# Substitutions in a minibinder against a SpoIIAA-like protein

The starting design is a 74-residue minibinder that lays two helices against a SpoIIAA-like protein from Cytophagales. All structures and outcomes here are computed predictions, untested by experiment.

Target sequence: MADVTVFKQPYCEIVERENGVLYAKWMGFLKPDEVRAGCAFMTDLIKEKSYKVHLSDHRDLKVLSKDVQDYLVLEWFPEVESIGMVKVAALVSPDVFAKATVEKVNNEAKVGFLSITTFGNEEDCLNWLLN

Starting design: SEEEAEALKYHYEDGMQTILGIAKKTLEDIERRLREGDGEDRRALLRERRRQRRAHKERVAELEEAYEREMAKL

Folding the sequences together gives this model.
């Protein structure tokens, strides 16, 4: 019933929300191995517990480097689509560097039915993910 | 190790190029809008340009500081 933190590192915190949302918060400049670690952990959770909706919180993100963008676009988003994810909400601040790179990834992700949408506040993310 | 330091340097350079590319595109867009003047408040555009120049410098400095901190751990 309560939220459960299942992964906690300086660069990423993953929470199983009681409302059924798989939540991840990303912080800083994110090295490729840090992104792969958090994303692999989430992939295993999605397989195990059949999560369908994901909230990716980027409000403390500084930028997504090109290598990280490529990983998300070409590998991770297609993978989580293949195992049943249907919606991802990207929560961004007005920070131009983080927002630009998150939006680029969202637009370029190699997915067919997985919906990836960007919002500026958590309430809008949750309304979209849960309805 | 020497391999760890090289990987960290690659990551820093990748992040820096990403920041500089965004900065270039953002400022070029503002300069174009200032030249064209199509219905936009010029004073607001000049304020935005100043804000973006500051933001670019700050993000570069933040990445440099992050890189130095990571290198010190090696």

On the binder's first helix, H11 meets target K31 and P32, D14 hydrogen-bonds to the target's S65–D67 stretch, and I19 and I22 cover a hydrophobic patch around target F97. On the second helix, R59, E62, L63 and A66 surround target F29. Salt bridges join binder R59, E62 and E70 to target D95, K62 and K31, respectively.

## Step 1: L to F at position 63

Binder L63, which rests against target F29, becomes phenylalanine. In simulations of the complex, this variant is predicted to bind far less favorably than the starting design. No reliable binding arrangement emerges, perhaps because the ring cannot fit where leucine does. L63 stays.

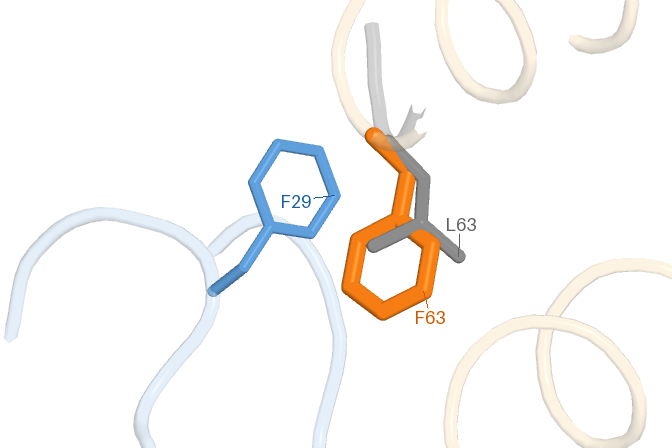
L to F at position 63 beside target F29, with the old side chain gray, the new one orange and the target blue. Each close-up shows one of several predicted models, with close polar atoms joined by dashes; the text goes by what most predictions agree on, which may be fewer bonds.

## Step 2: H to F at position 11

Phenylalanine replaces binder H11, which lies against target K31 and P32. With this substitution, the binder likely ranks above the starting design. F11 keeps those contacts and adds target F29 and L30, although binder T18 loses its contact with target V63. A nonpolar ring probably suits this loop better than polar histidine. F11 is carried forward.

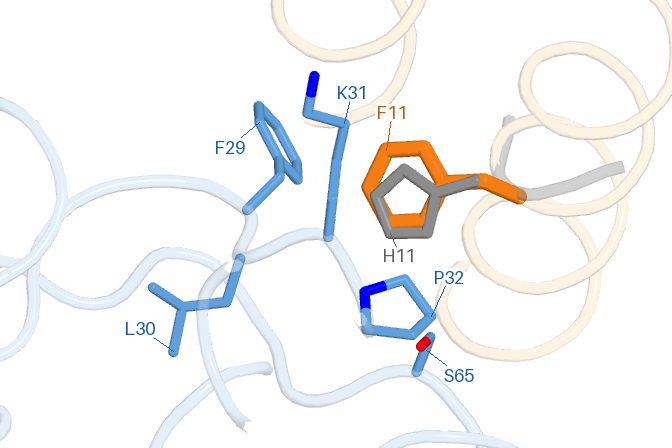
H to F at position 11, with target F29, L30, K31, P32 and S65.

## Step 3: I to F at position 19

Binder I19, nestled against target V63 and F97, becomes phenylalanine. Bearing this substitution, the binder is predicted to bind much less strongly than the best design so far. The model cannot place it reliably, which suggests that hydrophobicity alone is not enough at this site. I19 stays.

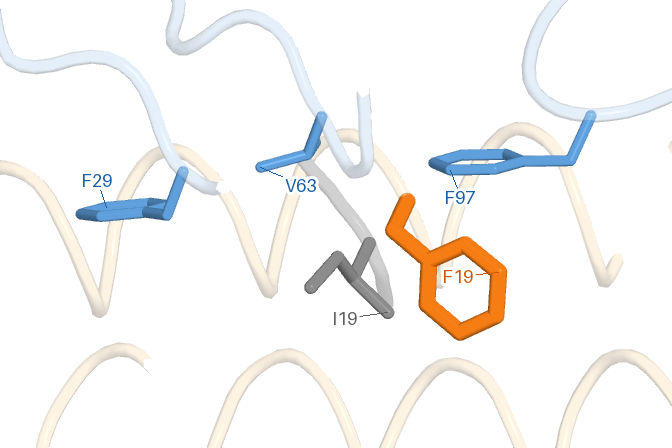
I to F at position 19, with target F29, V63 and F97.

## Step 4: A to S at position 23

Serine replaces A23, a first-helix residue that contacts target F97 in the best design so far. Given this substitution, the model expects greatly diminished binding. S23 only grazes F97, and despite some new packing nearby, binder D14 and R59 lose their respective hydrogen bonds to target S65 and the K62 backbone. A hydroxyl is probably unwelcome beside the nonpolar ring. A23 stays.

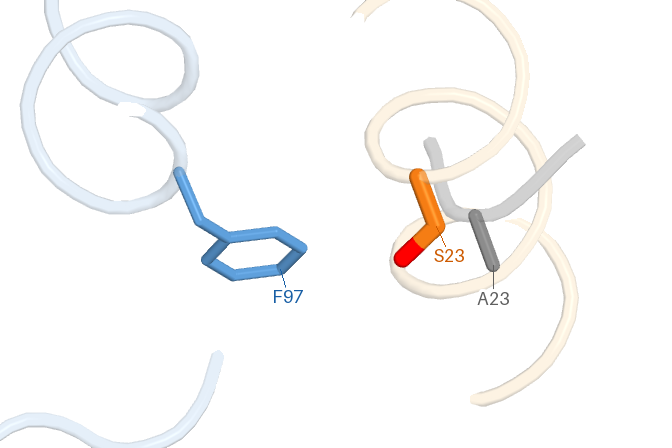
A to S at position 23, with target F97.

## Step 5: L to M at position 8, F to K at position 11, E to R at position 70

Before these substitutions, binder L8 brushes target K31, F11 covers the target's F29–P32 stretch, and E70 forms a salt bridge with K31. The predicted verdict is a severely impaired binder, with no dependable placement on the target. Losing the ring and bringing positive charges near K31 could both hurt, but this step cannot separate their effects. None of the substitutions is kept.

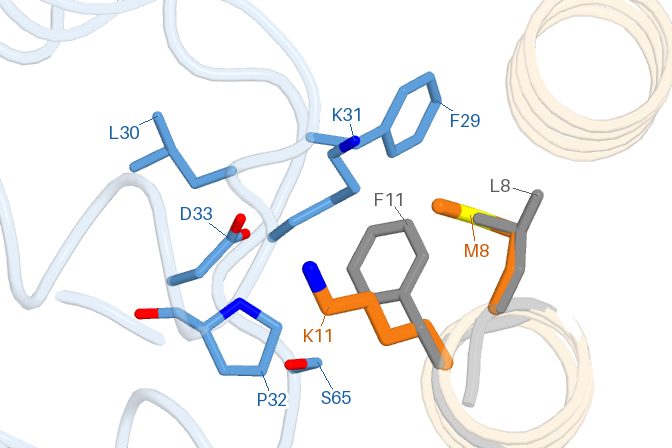
F to K at position 11 and L to M at position 8, laid onto the earlier design's pose, with target F29–D33 and S65.

## Step 6: E to D at position 70

Binder E70, the salt-bridge partner of target K31, shortens to aspartate. In simulations, the variant is expected to bind about as favorably as the best design so far. D70 keeps the bridge, so the acid's length seems to matter little. Elsewhere, binder T18 regains contact with target V63, while D14 loses its hydrogen bond to target S65. E70 stays.

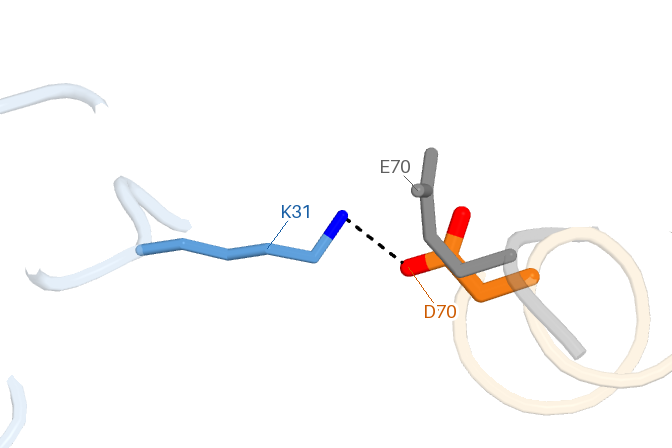
E to D at position 70, with target K31.

## Step 7: I to A at position 19

Alanine replaces binder I19, which touches target V63 and F97. With this substitution, the binder likely ranks far below the best design so far. It finds no well-defined position on the target, plausibly because a methyl group leaves the hydrophobic patch underfilled. I19 stays.

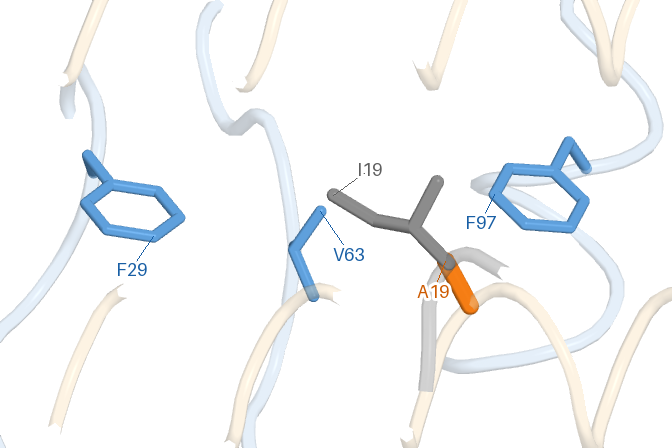
I to A at position 19, with target F29, V63 and F97.

## Step 8: L to Q at position 63

Binder L63, next to target F29, becomes glutamine. Bearing this substitution, the binder is predicted to hold the target much less strongly, and its placement is uncertain. A polar amide is probably a poor partner for F29. Together with the phenylalanine result, this suggests that both leucine's shape and its nonpolar character matter. L63 stays.

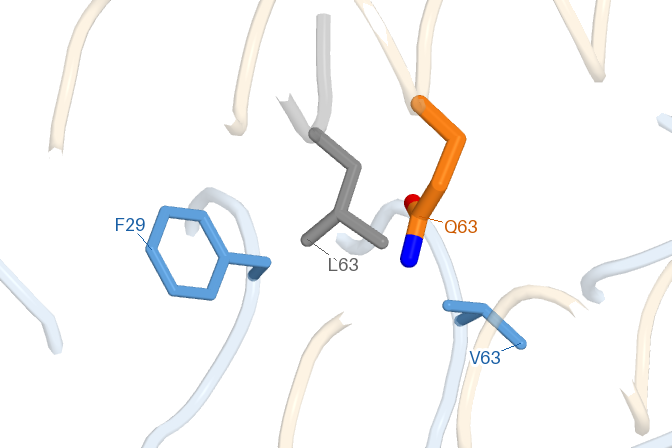
L to Q at position 63, with target F29 and V63.

## Step 9: F to A at position 11

Alanine replaces binder F11, whose ring spans target F29 through P32. Given this substitution, the model expects sharply diminished binding and offers no trustworthy complex. Because only F11 changes, the result suggests that its ring is a main anchor on this loop. F11 stays.

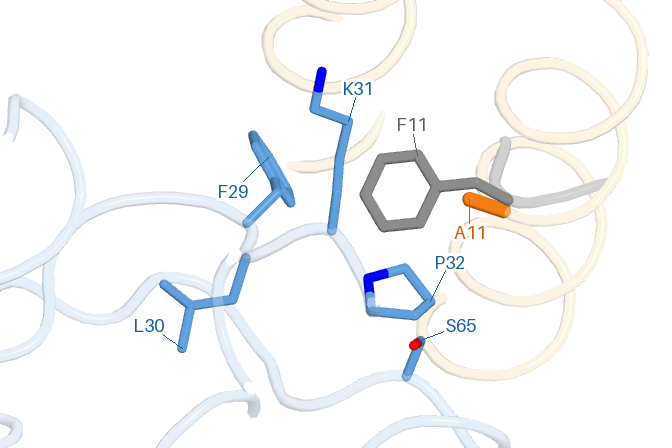
F to A at position 11, laid onto the earlier design's pose, with target F29–P32 and S65.

## Step 10: I to L at position 19

Binder I19, in contact with target V63 and F97, becomes its isomer leucine. The computed verdict is a greatly impaired binder that settles into no clear arrangement. Size and hydrophobicity hardly change, so the site appears to depend on isoleucine's particular shape, which branches close to the backbone. I19 stays.

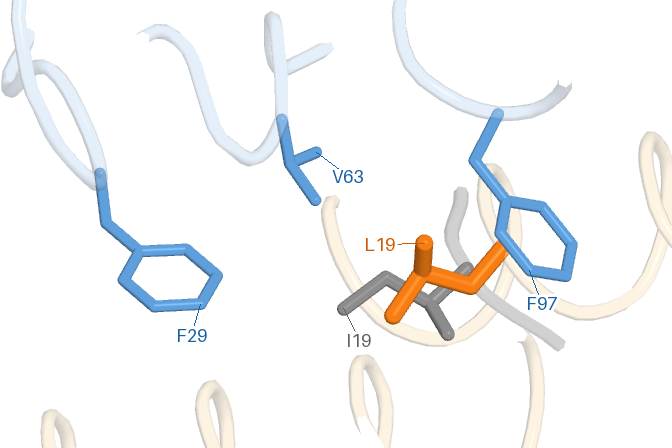
I to L at position 19, with target F29, V63 and F97.

## Step 11: A to F at position 66

Phenylalanine replaces binder A66, which touches target F29. In simulations, this variant is predicted to bind more favorably than the best design so far. F66 reaches target K31 as well as F29. Binder F11 gains contact with target S65, while D14 loses its hydrogen bond to that serine. The larger side chain probably covers loop surface that alanine leaves open. F66 is carried forward.

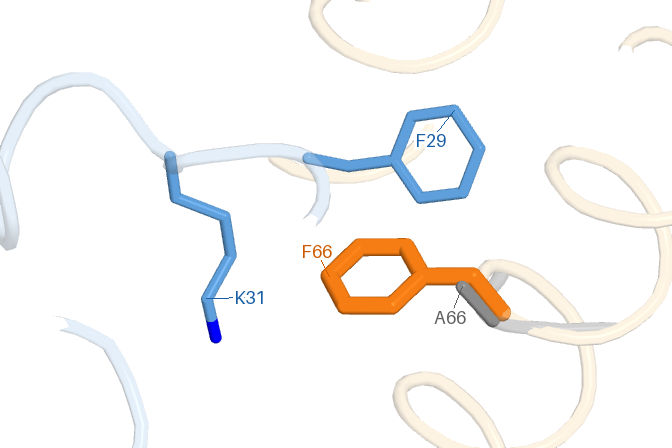
A to F at position 66, with target F29 and K31.

## Step 12: Y to H at position 10, G to S at position 15, H to F at position 56

Binder Y10, G15 and H56 make only glancing contact with target D67, S65 and F97, respectively. With all three replaced, the binder likely ranks above the best design so far. H10 hydrogen-bonds to D67 and F56 presses against F97, while S15 still only skims S65. Either new contact could explain the gain, but no substitution is tested alone. All three are carried forward.

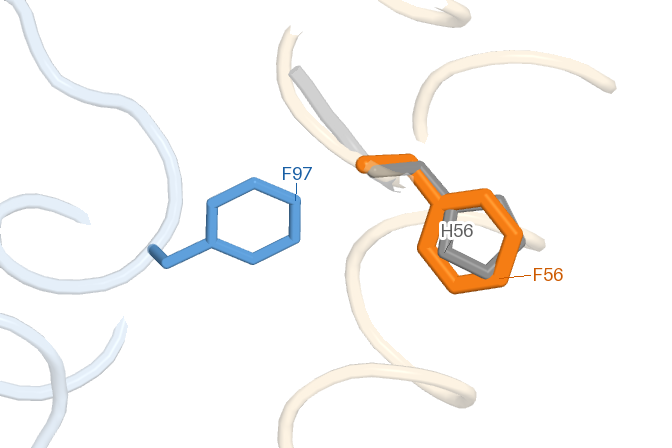
H to F at position 56, with target F97.

## Step 13: E to Q at position 70

Binder E70, paired with target K31, becomes neutral glutamine. Bearing this substitution, the binder is predicted to bind with roughly unchanged strength. A hydrogen bond to K31 replaces the salt bridge, suggesting that a polar partner suffices without a negative charge. E70 stays.

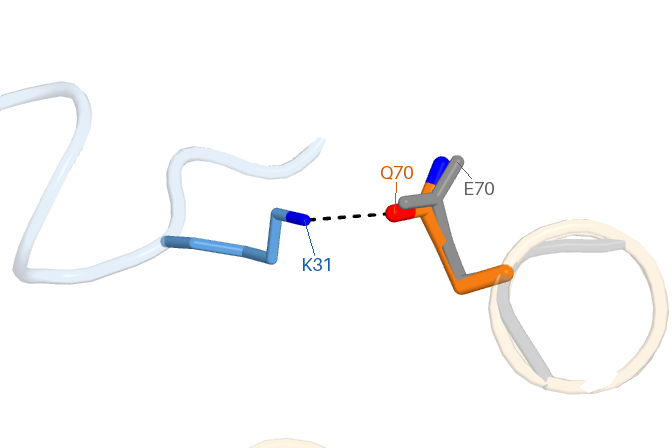
E to Q at position 70, with target K31.

## Step 14: I to V at position 22

Valine replaces binder I22, which sits against V96, F97 and A100 on a target helix. Given this substitution, the model expects essentially unaltered binding. V22 reaches the same residues, so isoleucine's extra carbon seems dispensable here. I22 stays.

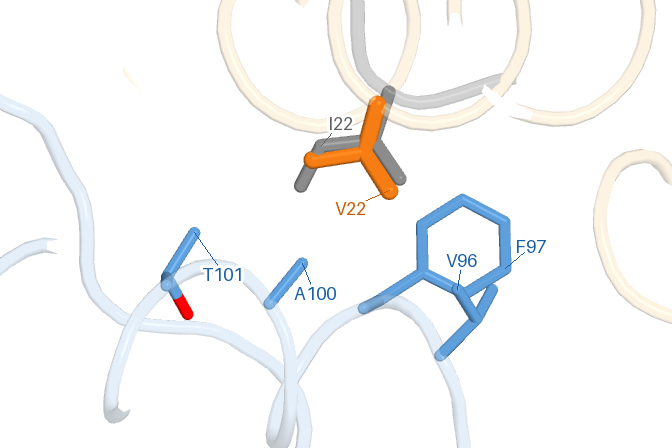
I to V at position 22, with target V96, F97, A100 and T101.

## Step 15: D to E at position 14, R to Q at position 59, E to W at position 62

Binder D14 hydrogen-bonds to the backbone of target K66 and D67. Binder R59 touches target F29, K62 and F97 and forms a salt bridge with D95, while binder E62 touches F29 and pairs with K62. With all three replaced, the predicted verdict is an impaired binder.

E14 loses the backbone bonds but remains near the like-charged D67. Q59 retains only F97 contact and a hydrogen bond to D95, and W62 lies against F29 and K62 without a salt bridge. Binder I22 and F56 also lose contact with target V96 and F97, respectively. The lost polar interactions may explain the decline, though no single substitution can be blamed. None is kept.

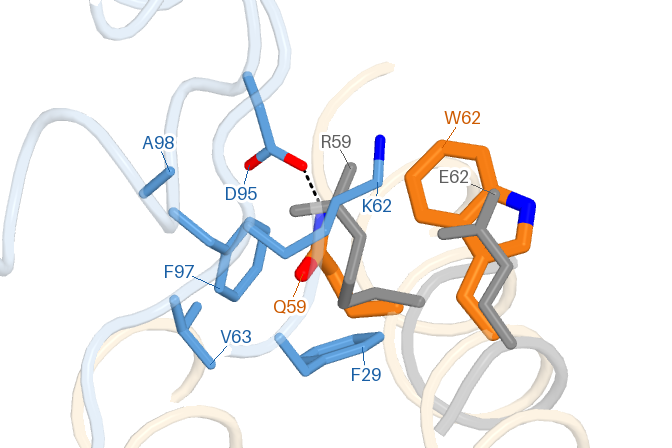
R to Q at position 59 and E to W at position 62, with target F29, K62, D95 and F97.

## Step 16: I to W at position 19, E to R at position 62, F to Y at position 66

Binder I19 contacts target V63 and F97, E62 contacts target F29 and K62, and F66 contacts target F29 and K31. In simulations, the variant replacing all three is predicted to bind far less favorably than the best design so far.

W19 keeps its neighbors and adds F29, but R62 loses the salt bridge and scarcely reaches F29, and Y66 loses K31. Binder I22 and R59 also lose some packing. The other results at position 19 make tryptophan a suspect, although the charge reversal near target K62 could also contribute. None is kept.

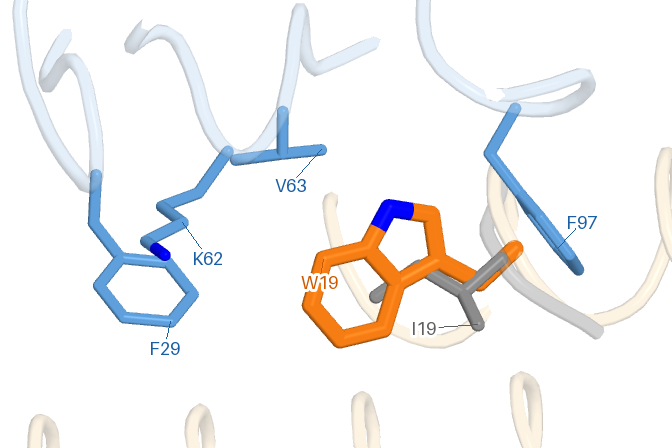
I to W at position 19, with target F29, K62, V63 and F97.

## The final design and what the predictions favor

The best design overall comes from step 12 and carries H10, F11, S15, F56 and F66. It is predicted to bind far better than the starting design, with a confidently modelled interface.

Final sequence: SEEEAEALKHFYEDSMQTILGIAKKTLEDIERRLREGDGEDRRALLRERRRQRRAFKERVAELEEFYEREMAKL

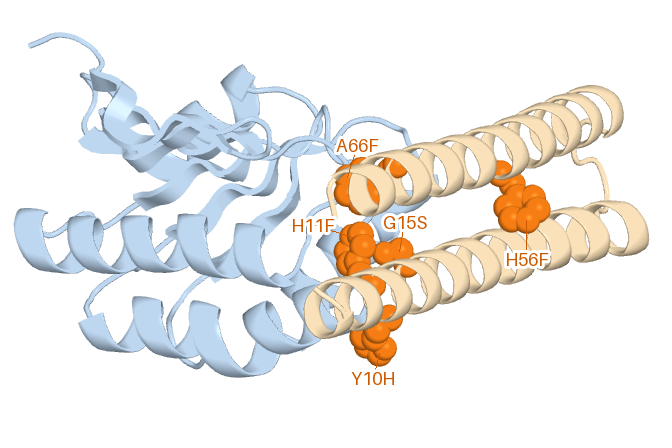
The whole final complex, with the target pale blue, the binder pale orange and side chains that differ from the start as orange spheres.

The predictions favor closely fitted nonpolar contacts around target F29 and F97. Near F29, that means phenylalanine at binder positions 11 and 66 and leucine at 63. Near F97, it means isoleucine at 19, alanine at 23, and isoleucine or valine at 22. Binder H10, S15 and F56 are favored as a group.

Among the polar contacts, the predictions support keeping binder D14, R59 and E62 together, while position 70 accepts glutamate, aspartate or glutamine opposite target K31. They argue against removing the ring at 11, putting polar side chains at 23 or 63, and reshaping 19 or 63, even with another hydrophobic residue.